# Exploring a minibinder for bacterial single-stranded DNA-binding protein

Target, bacterial single-stranded DNA-binding protein: MINNVVIIGRIANDPELKETTTGKMVTNVTLAVSRSFKNIKGEYETDFVTCTLWSGIAKSTVEHCEKGHLVGVKGRLQTRNYEDKEGKRIYVTEVIAERVTFLNASRNEISYQNELDNEIDDHLTVADK

Starting binder: DRQIEEMAYQFVFEYMMENPPERARRIFREGTASDREYFRMLRRYFPDASDDEIRRAVRLLRRYAAYMYAQIVELLQ

Computed backbone of the complex, before any changes:
């Protein structure tokens, strides 16, 4: 049986570590995931995907990540359900993270400082056309 | 440039999913792709991107492809 989700996106909210009533550590992280294709207005739309992080992964993410960071999440889809006051069965599907990788090319400040090097690359790229 | 960084990561990931592992390793970890090859490959994944956006992504890949590749490999383990 295969249940695997891989998402790369930017953290949309600062992670906050929380403790459940049973003592488990948890954080919910919403990722902003850009679509690879434009809509009819010529714009790339964004999907906001909430991931649930438990225990060590939650602690690590809260310690090392903040809003705007690019991360990769590998995990699984998990379902649960409950009955509301009116007897209606409510179904929830969520992403449960099993691994988070910090894609910290946020060293973009360094990349911006090296624009002269990119000018040389630009010349080569243009010549290829 | 946050959009360009996202394009580069998406390209590395999708290329790795669609091609033999050895080929992806040669291109990204060993740096065997030319700027022209990167441009052609990126255009395939981003047909609607401007030439300037693609060229900016090529510059990022020239500098960071091996790093991006290693991060994605770690993610997929």
């Amino acid at each position: 049986m295969i249940n695997n989700v891989v998402i790369i996106g930017r953290i949309a909210n600062d992670p906050e570590l929380k403790e459940t009533t049973t003592g488990k550590m948890v954080t919910n992280v919403t990722l902003a995931v850009s679509r690879s294709f434009k809509n009819i207005k010529g714009e790339y739309e964004t999907d906001f995907v909430t991931c649930t992080l438990w225990s060590g992964i939650a602690k690590s993410t809260v310690e090392h990540c903040e809003k705007g960071h690019l991360v990769g999440v590998k995990g699984r889809l998990q379902t649960r359900n409950y009955e509301d006051k009116e007897g209606k069965r409510i179904y929830v599907t969520e992403v449960i993270a099993e691994r988070v990788t910090f894609l910290n090319a946020s060293r973009n400040e360094i990349s911006y400082q090296n624009e002269l090097d990119n000018e040389i690359d630009d010349h080569l790229t243009v010549a290829d056309k | 440039d946050r959009q360009i960084e996202e394009m580069a990561y998406q390209f590395v990931f999708e290329y790795m999913m669609e091609n033999p592992p050895e080929r992806a390793r040669r291109i990204f970890r060993e740096g065997t792709a030319s700027d022209r090859e990167y441009f052609r490959m990126l255009r395939r994944y981003f047909p609607d991107a401007s030439d300037d956006e693609i060229r900016r992504a090529v510059r990022l890949l020239r500098r960071y492809a091996a790093y991006m590749y290693a991060q994605i490999v770690e993610l997929l383990q």

Every structure and outcome here is a computer prediction, with no binding measured.

## Step 1: p.Gln71Ser and p.Leu75Pro

In the binder's helix 4, Gln71 hydrogen-bonds to target Phe102 and Asn104, while Leu75 lies against target Gly72, Val73, Lys74 and Thr101. These mutations are expected to weaken the complex.

No reliable placement emerges, perhaps because proline disrupts the helix and serine has less reach. The starting binder remains the template, the design each step builds on.

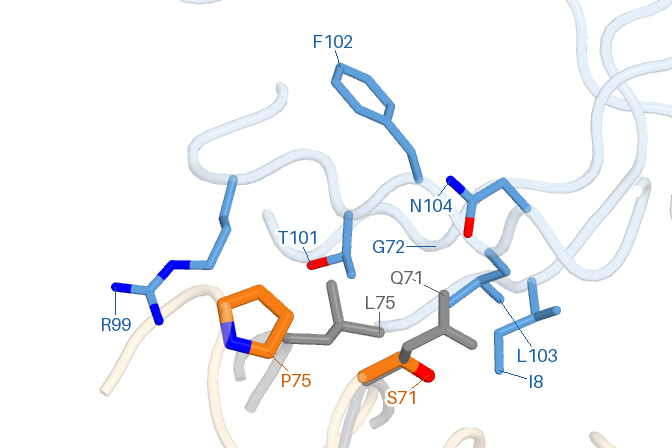
Binder p.Gln71Ser and p.Leu75Pro overlaid on the earlier pose near target Gly72, Thr101 and Asn104, with old side chains gray, new ones orange and target residues blue. Throughout, dashed lines are the polar contacts of just the one model drawn; the text follows the consensus of the predictions, so the two can differ.

## Step 2: p.Phe39Leu and p.Asp51Glu

Binder Phe39 (helix 3) and Asp51 (helix 4) make no lasting target contact. The model indicates essentially unaltered binding.

Neither replacement engages the target, which probably explains the tolerance. The template stays.

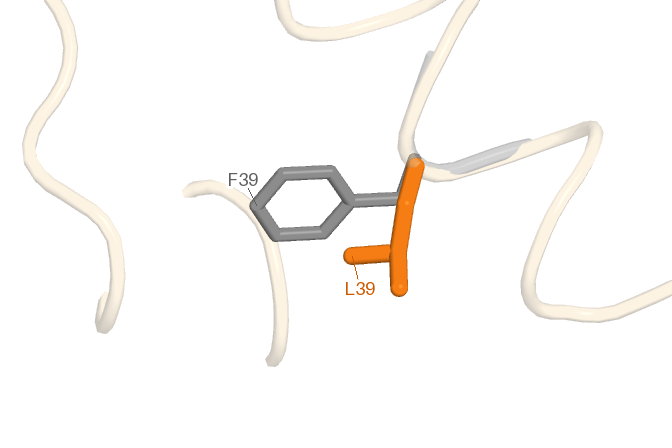
Binder p.Phe39Leu, with no target residue close enough to draw.

## Step 3: p.Gln10Leu and p.Leu75Lys

Binder Gln10 (helix 1) grazes target Ser34 and Ser36, and Leu75 covers the target strands around Gly72. Predicted affinity decreases, so neither mutation is kept.

The variant cannot be placed confidently. Burying lysine's charge where leucine sat may be costly.

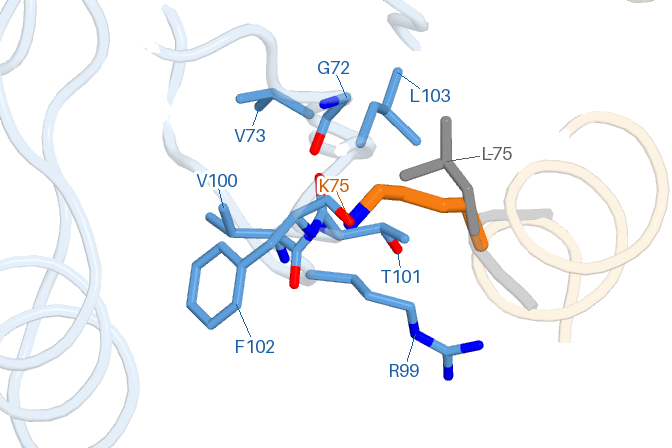
Binder p.Leu75Lys overlaid on the earlier pose near target Gly72, Val73 and Thr101.

## Step 4: p.Arg36His and p.Gln71Phe

Binder Arg36 (helix 3) has no steady partner, while Gln71 bonds to target Phe102 and Asn104. The pair is expected to leave the complex about as strong.

Binder His36 stays free, Phe71 meets target Ile8, Thr101 and Leu103, and the binder shifts. Nonpolar packing may offset the lost hydrogen bonds. The template stays.

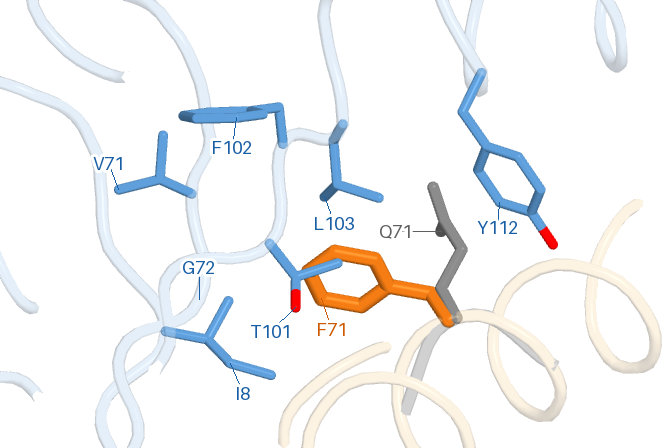
Binder p.Gln71Phe near target Ile8, Thr101 and Leu103.

## Step 5: p.Ile72Met and p.Leu75Tyr

In helix 4, binder Ile72 lacks a stable contact, while Leu75 rests on the target strands. The model indicates impaired binding, and both mutations are dropped.

Again the placement is uncertain. Tyrosine may be too bulky for a site that seems to suit leucine, although position 75 has not been changed alone.

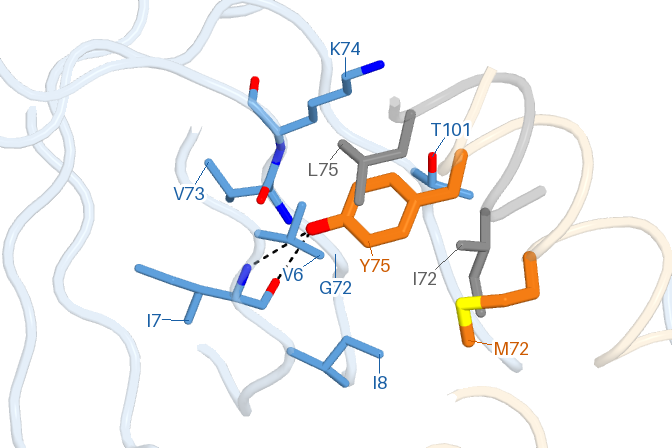
Binder p.Ile72Met and p.Leu75Tyr near target Val6, Ile8 and Gly72.

## Step 6: p.Asp48Thr and p.Tyr64Asn

Binder Asp48, in a loop, leans on target Lys38, while Tyr64 (helix 4) has no steady contact. Predicted affinity increases, making this the template.

Binder Thr48 still meets target Lys38, and Asn64 touches target Ala105 and hydrogen-bonds to Asn108. Binder Met68 also reaches target Ala105. The smaller, polar asparagine may let helix 4 settle closer, though either mutation could contribute.

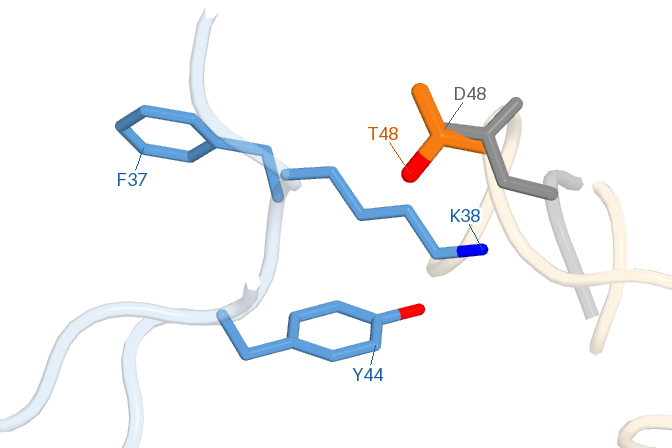
Binder p.Asp48Thr near target Phe37, Lys38 and Tyr44.

## Step 7: p.Asp35Val and p.Leu60Met

Binder Asp35 (helix 3) has no stable partner, and Leu60 (helix 4) touches target Glu109. The complex's strength is expected to stay about the same.

Binder Val35 finds no partner and Met60 only brushes target Ala105. A hydrogen bond gained with target Tyr44 may balance those lost with Asn104. The template stays.

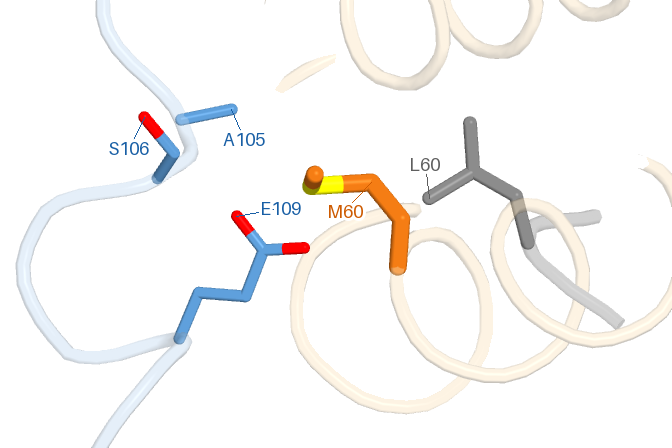
Binder p.Leu60Met near target Ala105, Ser106 and Glu109.

## Step 8: p.Gln3Asn and p.Arg63Gln

Binder Gln3 (helix 1) sits against target Tyr44, and Arg63 (helix 4) against target Glu109. Modelled binding is impaired, so the template stays.

No dependable pose results. Shortening both side chains and removing a positive charge near glutamate are possible causes.

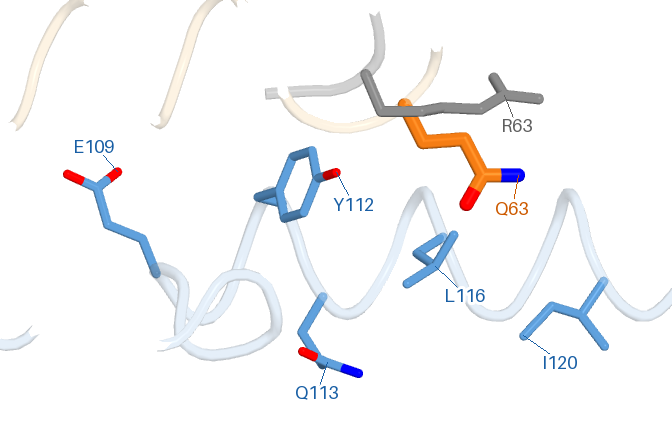
Binder p.Arg63Gln near target Glu109, Tyr112 and Leu116.

## Step 9: p.Glu5Pro and p.Leu60Ile

Binder Glu5 (helix 1) forms a salt bridge with target Arg10, touches Leu70 and bonds to the backbone of Ala105 and Ser106. Binder Leu60 meets target Glu109. Predicted affinity falls.

Binder Pro5 touches only target Ala105, Ile60 disengages, and the binder shifts, separating its Arg2 from target Arg10. Losing glutamate's polar anchoring probably matters. Neither mutation is kept.

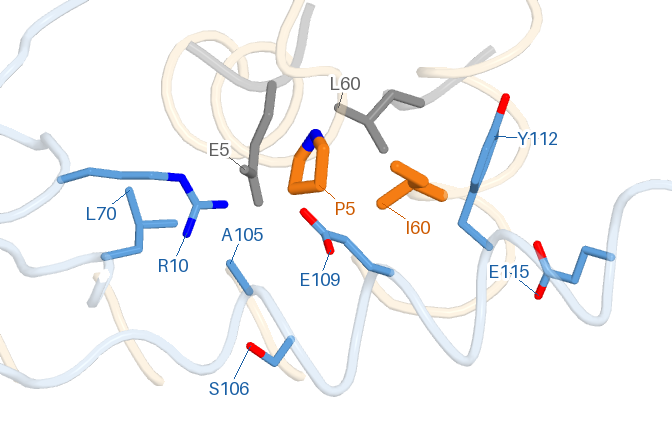
Binder p.Glu5Pro and p.Leu60Ile near target Arg10, Ala105 and Glu109.

## Step 10: p.Tyr9Phe and p.Tyr67Asn

Binder Tyr9 (helix 1) nestles against target Leu70 and Leu103 and bonds to the backbone of Asn104 and Ala105, residues that binder Tyr67 (helix 4) also contacts. The mutations are expected to strengthen the complex, and both join the template.

Binder Phe9 retains the packing, while Asn67 takes over the backbone hydrogen bonds. This division of labor may suit a loop offering both nonpolar side chains and accessible backbone.

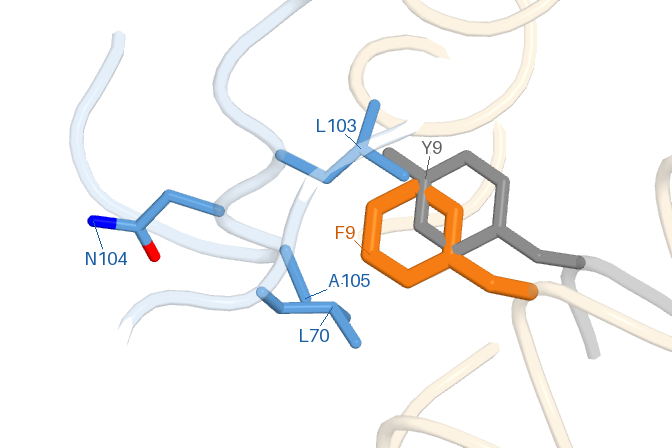
Binder p.Tyr9Phe near target Leu70, Leu103, Asn104 and Ala105.

## Step 11: p.Gln3Phe and p.Asp35Val

Binder Gln3 touches target Tyr44, while Asp35 has no steady partner. The model indicates improved binding, giving a new template.

Binder Phe3 lies against target Ser34 and Tyr44, and Val35 against target Ile120 and His123. Valine brought no evident gain in step 7, which points toward aromatic packing, but its new contacts here could also help.

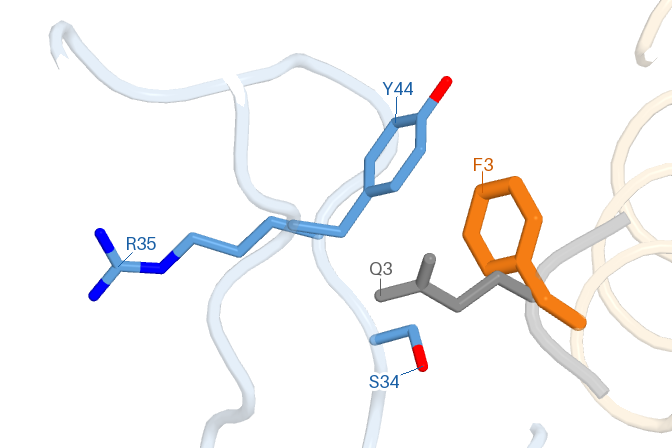
Binder p.Gln3Phe near target Ser34, Arg35 and Tyr44.

## Step 12: p.Phe13Tyr and p.Arg29Tyr

Binder Phe13 (helix 1) rests on target Val6, while Arg29 (helix 2) makes no lasting contact. Predicted affinity is roughly maintained.

Binder Tyr13 keeps that contact and Tyr29 adds none, suggesting that either ring serves at position 13. The template stays.

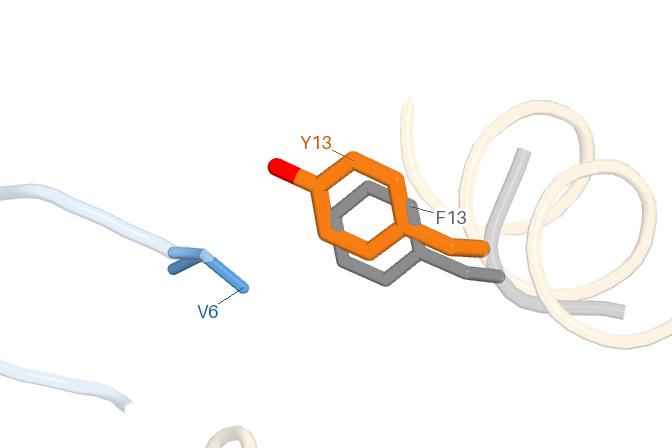
Binder p.Phe13Tyr beside target Val6.

## Step 13: p.Arg62Pro and p.Asn67Tyr

In helix 4, binder Arg62 has no stable contact, while Asn67 bonds to the backbone of target Asn104 and Ala105. The pair is expected to weaken the complex greatly and is dropped.

Binder Pro62 touches target Leu116, while Tyr67 bonds to the target's Leu103 backbone and meets Glu109. Earlier templates accommodated Tyr67, so a mid-helix proline probably compounds the loss of asparagine's bonds.

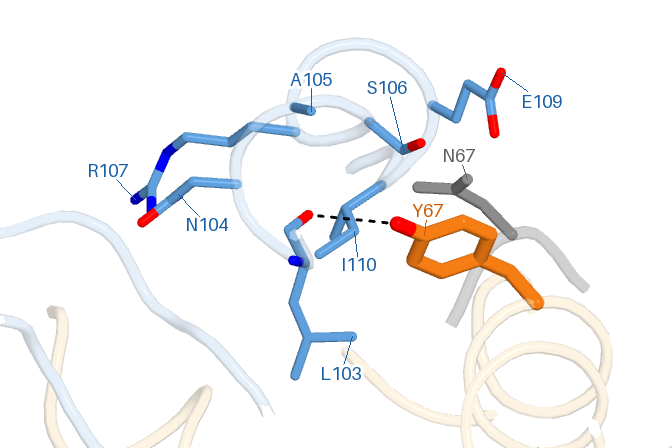
Binder p.Asn67Tyr near target Leu103, Asn104, Ala105 and Glu109.

## Step 14: p.Arg55Asn and p.Asn64His

In helix 4, binder Arg55 skims target Leu124, while Asn64 touches target Ala105 and bonds to Glu109. Modelled binding is essentially unaltered.

Binder Asn55 has no steady partner, and His64 lies against target Ala105 and Ser106, possibly compensating for the lost hydrogen bond. The template stays.

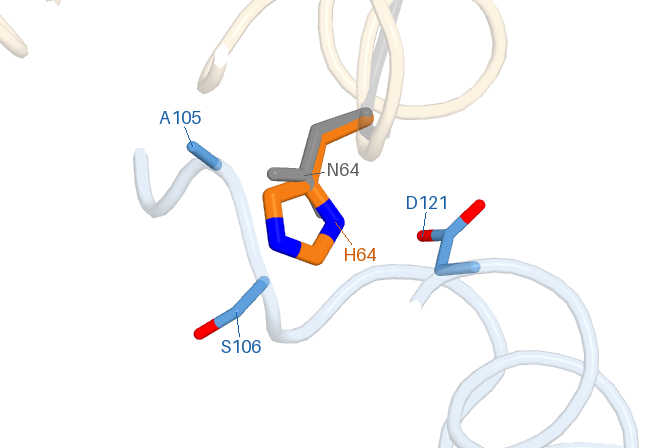
Binder p.Asn64His near target Ala105, Ser106 and Asp121.

## Step 15: p.Phe3Arg and p.Asn64Ser

Binder Phe3 contacts target Ser34 and Tyr44, and Asn64 contacts target Ala105 and Glu109. Predicted affinity decreases, so the template stays.

Binder Arg3 bonds to target Ser34 and still meets Tyr44, while Ser64 bonds to the target's Ala105 backbone. Binder Leu75 loses target Thr101. The new hydrogen bonds may not repay the loss of aromatic packing.

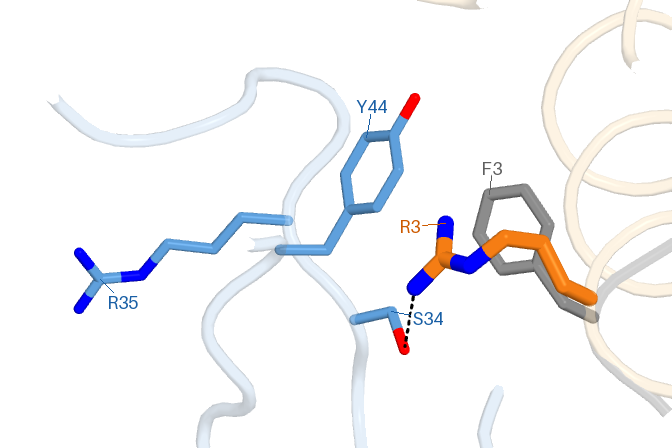
Binder p.Phe3Arg near target Ser34, Arg35 and Tyr44.

## Step 16: p.Arg2Pro and p.Leu60Met

Binder Arg2 (helix 1) makes a backbone hydrogen bond with target Arg10 despite their like charges, and Leu60 touches target Ala105. The complex is expected to remain about as strong.

Binder Pro2 preserves the bond and Met60 the packing. Proline is probably tolerated because it sits at the helix's start. The template stays.

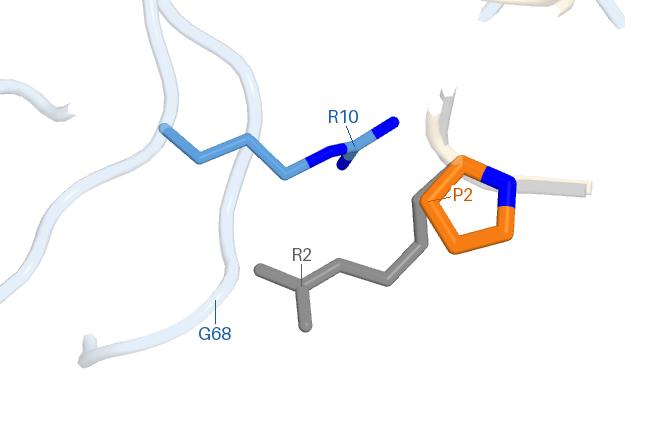
Binder p.Arg2Pro near target Arg10 and Gly68.

## What this target wants

The best design comes from step 11: DRFIEEMAFQFVFEYMMENPPERARRIFREGTASVREYFRMLRRYFPTASDDEIRRAVRLLRRNAANMYAQIVELLQ

It carries p.Gln3Phe, p.Tyr9Phe, p.Asp35Val, p.Asp48Thr, p.Tyr64Asn and p.Tyr67Asn. Its predicted binding is far better than the starting binder's, with a confidently modelled interface.

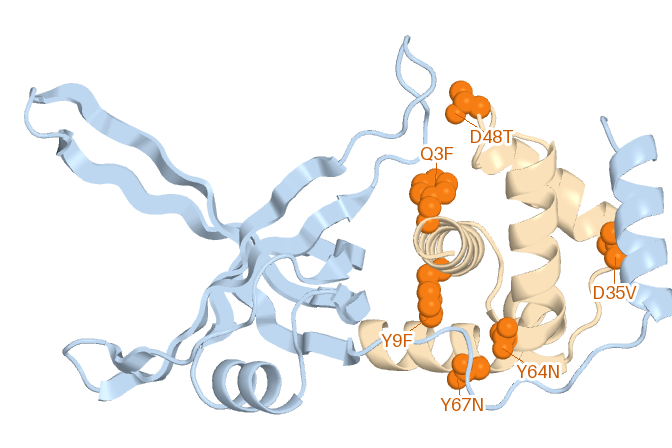
The final complex, with the target pale blue, the binder pale orange and mutated side chains as orange spheres.

On binder helix 1, the predictions favor glutamates at 5 and 6 facing target Arg10, plus aromatic rings: position 3 against target Tyr44, 9 against Leu70 and Leu103, and 13 against Val6.

On helix 4, they favor compact polar residues at 64 and 67 beside the target's Asn104–Ala105 loop, and leucine at 75 against its strands. Position 71 accepts glutamine or phenylalanine. On helix 3, valine at 35 can add nonpolar contact with target Ile120.

Because the mutations come in pairs, individual effects remain inferences. Still, the predictions argue against proline inside helix 4, charged or bulky replacements at 75, and giving up the ring at 3 or the glutamate at 5.